# Fitting a minibinder to 8-oxo-dGTP diphosphatase

The surface covered by this binder has two parts: a region of strands and loops rich in charged residues, and a helical region with exposed hydrophobic side chains. It belongs to an 8-oxo-dGTP diphosphatase from the Terrabacteria group. The 63-residue binder lays a long N-terminal loop across the first part and two helices against the second.

Target sequence: MITVVVALIEKDNKYLIARRSTGSQDVLGKWEFPGGKVENDETEEHAIEREIKEEFEIDIKAIRFLTNNVCEYPSKTIDLRLYECKYLSGEFHLHDHSEYLFVDKNEFINYDLCPTDIPLAEFVKEKRK

Starting binder: GSYDYYDYYSSEDKYSPKFKEALKRWYNRVYKMYQEAIKNGDSKDKISRLYNRLARIKAALKN

All structures and binding outcomes here are computational estimates, and none has been measured. Each variant adds binder mutations to the best design so far and is compared with it; only improvements are carried forward.

## Tyr8Glu and Asp13Ile

In the binder's loop, Tyr8 touches target Ile2 and Lys76, while Asp13 rests on target Tyr73 and forms a salt bridge with Lys76. Set against the starting design, this variant is predicted to be a stronger binder, and both mutations are kept.

The binder shifts, Glu8 has no stable partner, and Ile13 packs against target Cys71 and Tyr73. A hydrophobic side chain may suit that patch, though neither mutation is tested alone.

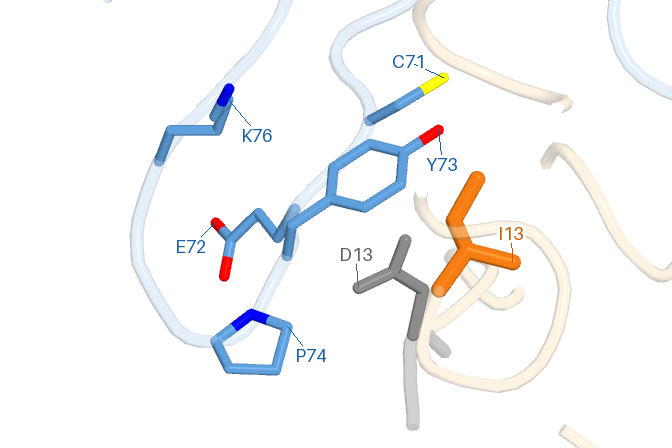
Asp13Ile near target Cys71, Tyr73 and Lys76, with the old side chain gray, the new one orange and target residues blue. Each close-up shows one of several predicted models, with close polar atoms joined by dashes; the text follows the consensus of the predictions, so the two can differ.

## Ser10Glu

Loop residue Ser10 hydrogen-bonds to target Asp26. By prediction, the variant may well bind as tightly as the best design so far. Glu10 bonds to Asp26 through its backbone and reaches target Pro115, so the serine hydroxyl seems dispensable.

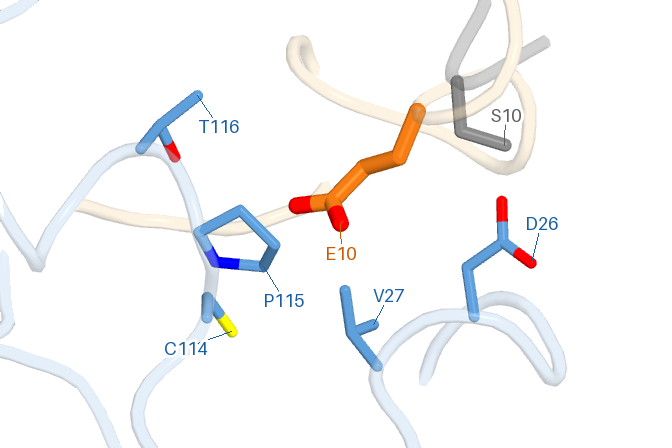
Ser10Glu beside target Asp26 and Pro115.

## Tyr6Arg and Ile13Val

In the loop, Tyr6 lies against target Val27, Pro115 and Thr116, and Ile13 against Cys71 and Tyr73. The computed outcome for target engagement is no change.

Arg6 forms salt bridges with target Glu32 and Asp117 but sits near the like-charged Arg20, while Val13 retains Tyr73. The new ion pairs may merely offset lost packing.

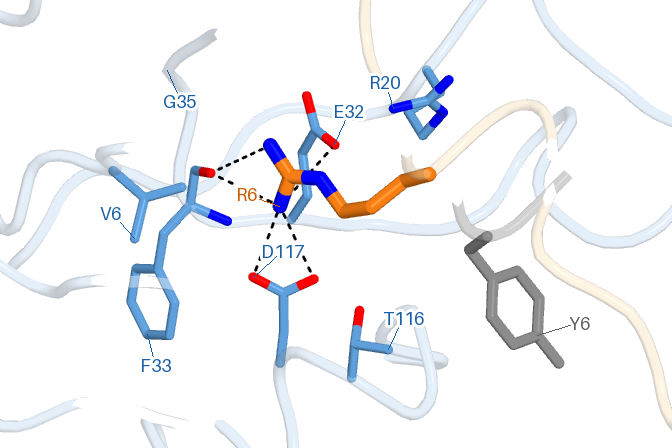
Tyr6Arg among target Arg20, Glu32 and Asp117.

## Gly1Ser

The binder's terminal Gly1 only grazes target Glu32, Gly35, Gly36 and Glu55. Introducing serine leaves predicted affinity unchanged. Ser1 is just as loosely attached, which probably explains why.

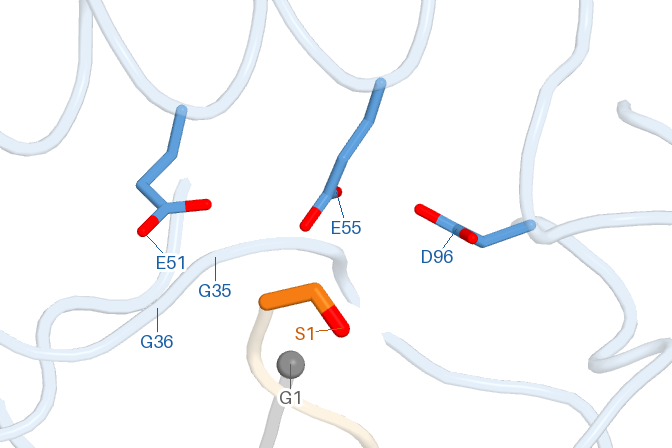
Gly1Ser near target Gly35, Gly36 and Glu55, with the old binder overlaid on the new pose.

## Leu23Lys

Leu23, on the binder's first helix, packs against target Ile118. Compared with the best design so far, this variant is predicted to be a far weaker binder.

No reliable bound arrangement emerges, so the lysine's contacts are unknown. The likely problem is the cost of burying a charge against a hydrophobic surface.

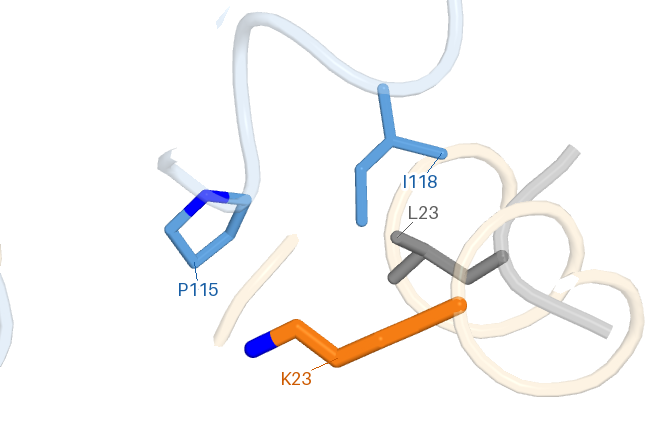
Leu23Lys with target Pro115 and Ile118.

## Ser10Asn

This mutation replaces the serine that hydrogen-bonds to target Asp26. On its own, it is expected to leave binding about as tight. Asn10 only brushes target Asp26, Val27 and Tyr73, again suggesting that the bond contributes little.

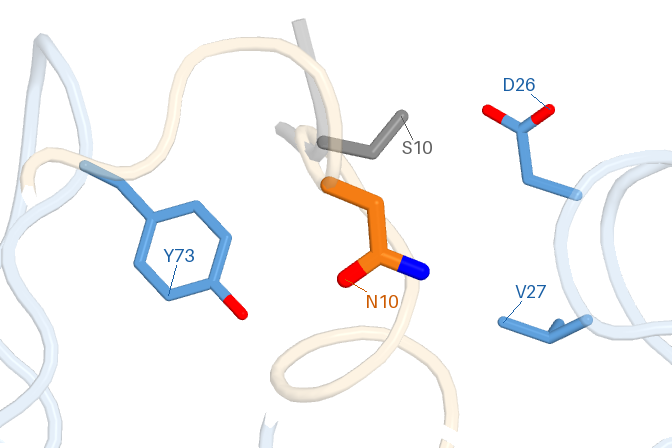
Ser10Asn near target Asp26, Val27 and Tyr73.

## Gly1Phe, Tyr3Arg and Arg25Val

Gly1 skims the target, Tyr3 now leans on target Arg20, and Arg25 on the first helix pairs with target Glu122. The modelled result is no change in engagement.

Arg3 forms salt bridges with target Glu32 and Asp117, while Phe1 and Val25 make only glancing contact. Gains in the loop may balance the lost helical salt bridge, or neither may matter much.

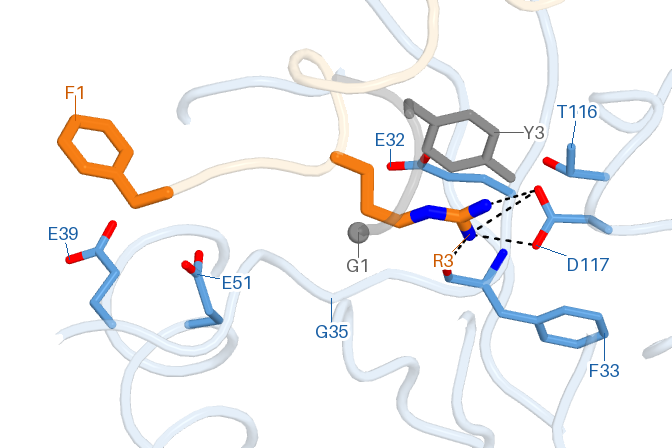
Tyr3Arg and Gly1Phe near target Glu32, Gly35 and Asp117, with the old binder overlaid on the new pose.

## Ile13Leu, Lys14Leu and Arg56Tyr

Ile13 touches target Cys71 and Tyr73, and Lys14 bonds backbone to backbone with target Glu72. On the second helix, Arg56 pairs with target Asp112 close to Lys30. Introducing these mutations maintains predicted affinity.

Both leucines preserve the old contacts, consistent with a backbone bond needing no particular side chain. Tyr56 packs against target Lys30 and Pro115, perhaps breaking even by shedding both a salt bridge and a repulsion.

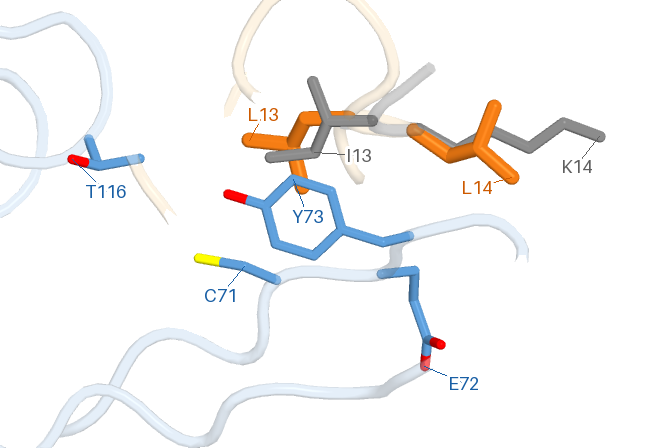
Ile13Leu and Lys14Leu along target Cys71, Glu72 and Tyr73.

## Phe19Met

Phe19, on the first helix, contacts target Cys71, Pro115, Thr116 and Pro119. Against the best design so far, this variant is a stronger binder in the model, and Met19 is carried forward.

The methionine lies against target Asn69, Cys71 and Pro119. Its flexible chain may fit between strand and helix better than a rigid ring does.

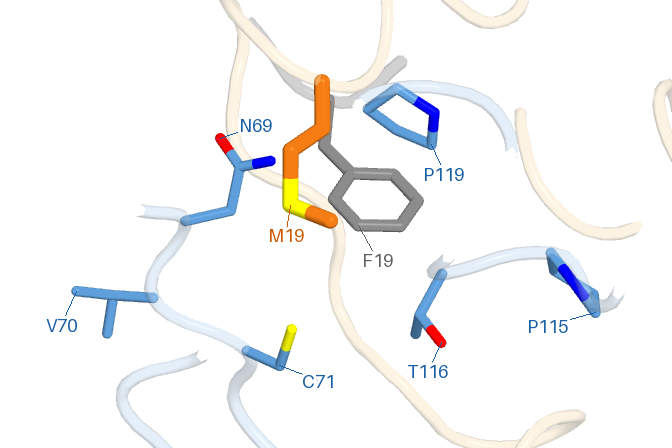
Phe19Met among target Asn69, Cys71 and Pro119.

## Glu12Asp and Ile13Phe

In the loop, Glu12 rests on target Pro74, and Ile13 on Cys71 and Tyr73. This variant may well bind just as tightly, according to the prediction.

Asp12 keeps Pro74, and Phe13 extends its contacts to target Ile78 and Thr116. The patch apparently accepts a larger hydrophobic group without rewarding it.

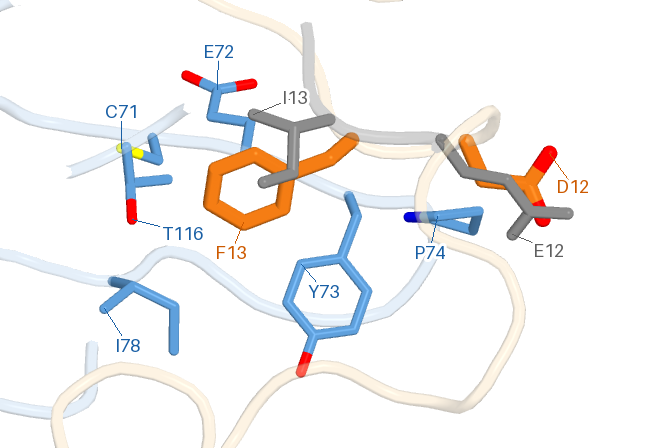
Ile13Phe and Glu12Asp near target Tyr73, Pro74 and Ile78.

## Gly1Arg, Ile13Arg and Arg53Asn

Gly1 is barely engaged, and Ile13 covers target Cys71 and Tyr73. Arg53, on the second helix, hydrogen-bonds to the backbone of target Ile109 and Tyr111 and touches Asp112. The predicted outcome is a loss of engagement.

Arg1 gains salt bridges with target Glu32 and Asp117, and Arg13 with Asp26, but Asn53 hardly reaches its neighbours. Losing the backbone bonds could be responsible, as could placing a charge at position 13.

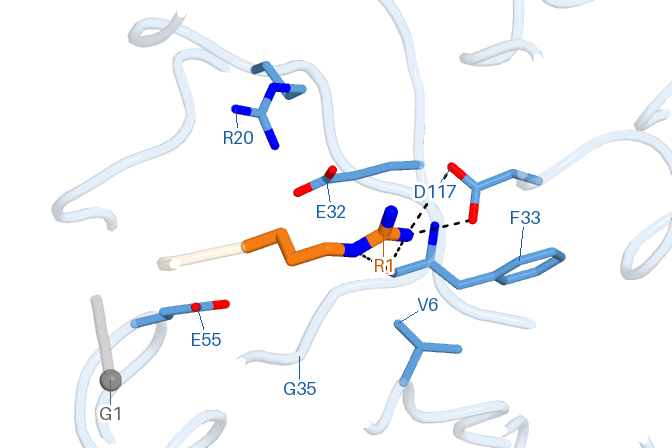
Gly1Arg near target Glu32 and Asp117, with the old binder overlaid on the new pose.

## Gly1Ser, Trp26Phe and Leu61Ile

Trp26, on the first helix, sits among target Phe108, Ile109, Leu113, Ile118, Ala121 and Glu122. Gly1 is only loosely engaged, and Leu61 on the second helix has no lasting target contact. Introducing these mutations raises predicted affinity, and all three are retained.

Phe26 keeps the tryptophan's partners except Ala121, Ser1 hydrogen-bonds to target Arg20, and Ile61 stays off the interface. The smaller ring may fit the pocket better. Gly1Ser alone was neutral earlier, but it behaves differently here, so credit cannot be assigned.

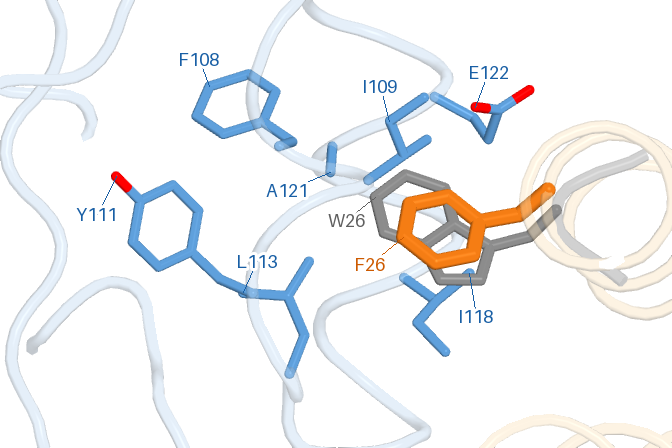
Trp26Phe among target Phe108, Ile109, Leu113 and Ile118.

## Ser10Glu, Glu12Leu and Met33Leu

Ser10 bonds to target Asp26, Glu12 touches Pro74, and Met33 on the first helix contacts Ile109 and Asn110. This variant is predicted to be equivalent to the best design so far.

Glu10 keeps a backbone bond to Asp26, Leu12 stays on Pro74, and Leu33 retains Ile109. These contacts seem to tolerate different side chains.

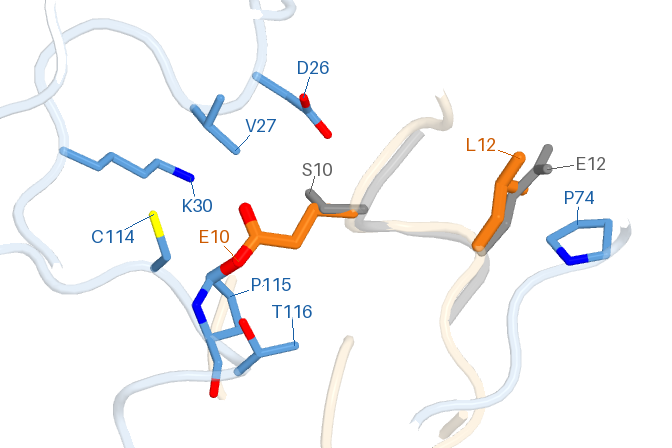
Ser10Glu and Glu12Leu near target Asp26, Pro74 and Pro115.

## Ser10Ala

Ser10 holds target Asp26 through both side chain and backbone. Taken alone, the alanine is expected to bind about as tightly. Ala10 makes only faint contact with target Asp26 and Val27, further evidence that this position contributes little.

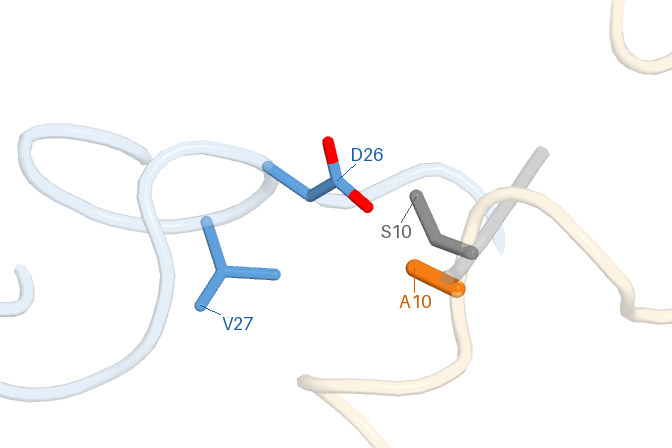
Ser10Ala beside target Asp26 and Val27.

## Ser1Met, Ile13Asn and Phe26Tyr

Ser1 bonds to target Arg20, Ile13 touches Tyr73, and Phe26 fills the pocket lined by Phe108 and Leu113. The computed outcome is a large loss of engagement.

Met1 loses the Arg20 bond, while Asn13 stays on Tyr73. Tyr26 bonds to the backbone of target Tyr111 but loses Phe108 and Leu113. Its hydroxyl may keep the ring from seating, though the other mutations could share the blame.

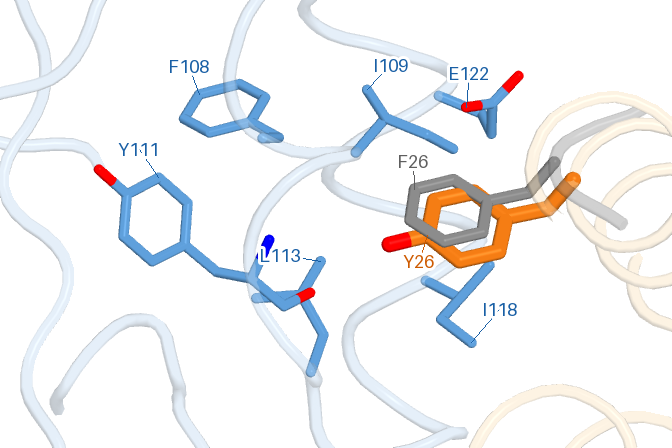
Phe26Tyr near target Phe108, Tyr111 and Leu113.

## Glu12Trp, Arg53Tyr and Ile57Leu

Glu12 touches target Pro74, Arg53 bonds to the backbone of Ile109 and Tyr111, and Ile57 on the second helix contacts Ile118. Introducing these mutations lowers predicted affinity.

Trp12 and Leu57 keep the same partners. Tyr53 bonds to the backbone of target Tyr111 and Leu113 instead, and binder Phe26 loses target Phe108. The new ring may disturb the neighbouring pocket, but its effect is not isolated.

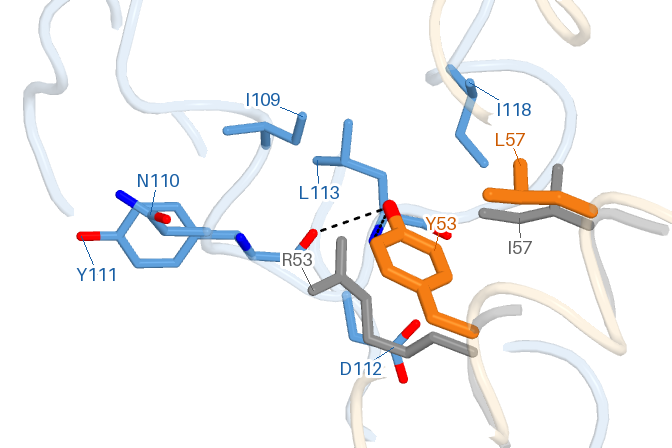
Arg53Tyr and Ile57Leu near target Tyr111, Leu113 and Ile118.

## Lys24Arg

Lys24, on the first helix, makes no persistent target contact. The variant is modelled as an equivalent binder. Arg24 also stays clear of the target and keeps the positive charge, presumably changing little.

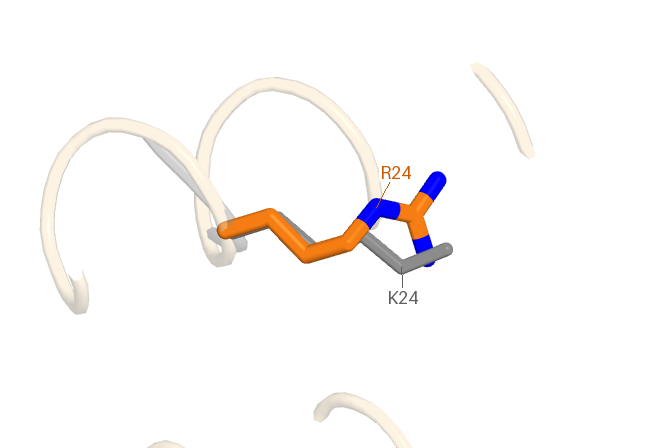
Lys24Arg, with no target residue near enough to draw.

## Arg25Asn, Phe26Tyr and Arg53Ile

Arg25 pairs with target Glu122 and Glu126, Phe26 occupies the hydrophobic pocket, and Arg53 holds the backbone of target Ile109 and Tyr111. This variant is predicted to bind far less tightly.

Asn25 loses the salt bridges, Ile53 disengages, and Tyr26 again gives up target Phe108 and Leu113. The weakening of adjacent contacts probably adds up.

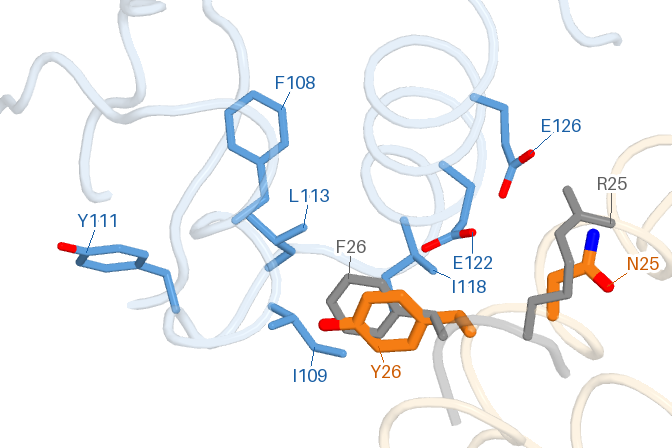
Phe26Tyr and Arg25Asn near target Phe108, Leu113, Glu122 and Glu126.

## Asp4Asn, Ile13Val and Ile57Met

Loop residue Asp4 grazes target Arg20, Ile13 touches Tyr73, and Ile57 contacts Ile118. The predicted outcome is no change.

Asn4 remains marginal, Val13 contacts target Cys71, Tyr73 and Thr116, and Met57 keeps Ile118. Preserving hydrophobic character at positions 13 and 57 appears sufficient.

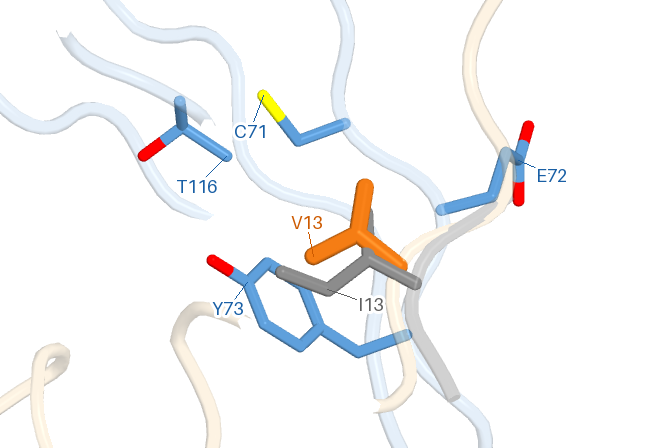
Ile13Val beside target Cys71, Tyr73 and Thr116.

## The final design

The best design overall carries Gly1Ser, Tyr8Glu, Asp13Ile, Phe19Met, Trp26Phe and Leu61Ile. It is predicted to bind far better than the start, with a confidently modelled interface.

Final binder: SSYDYYDEYSSEIKYSPKMKEALKRFYNRVYKMYQEAIKNGDSKDKISRLYNRLARIKAAIKN

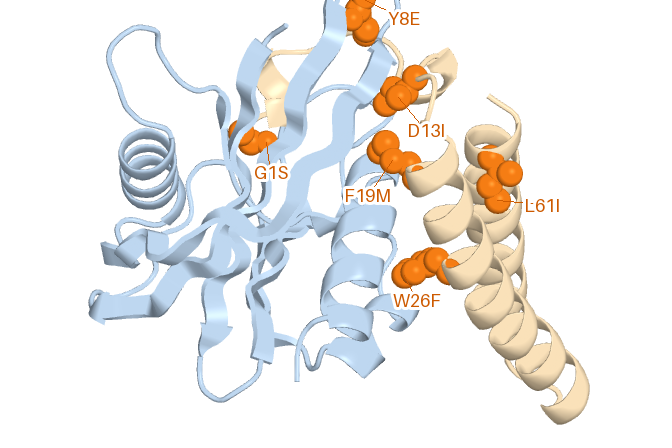
The final complex, with the target pale blue, the binder pale orange and side chains that differ from the start as orange spheres.

## What this target wants

The predictions favor a hydrophobic core on the binder's first helix: Met19 against target Cys71 and Pro119, Leu23 against Ile118, and Phe26 in the pocket of Phe108, Ile109 and Leu113. Positions 19 and 23 have support from single mutations, whereas position 26 is judged only from combinations.

They also favor keeping Arg53 on the target backbone at Ile109 and Tyr111, since every variant replacing it fares worse, although always alongside other mutations. Position 13 accepts several hydrophobic side chains against target Tyr73. Positions 10 and 12 are permissive, and new salt bridges from the loop to target Glu32 and Asp117 bring no evident net gain.

The clearest thing to avoid is lysine at binder position 23. More tentatively, the predictions disfavor tyrosine at position 26 and polar or charged side chains at position 13.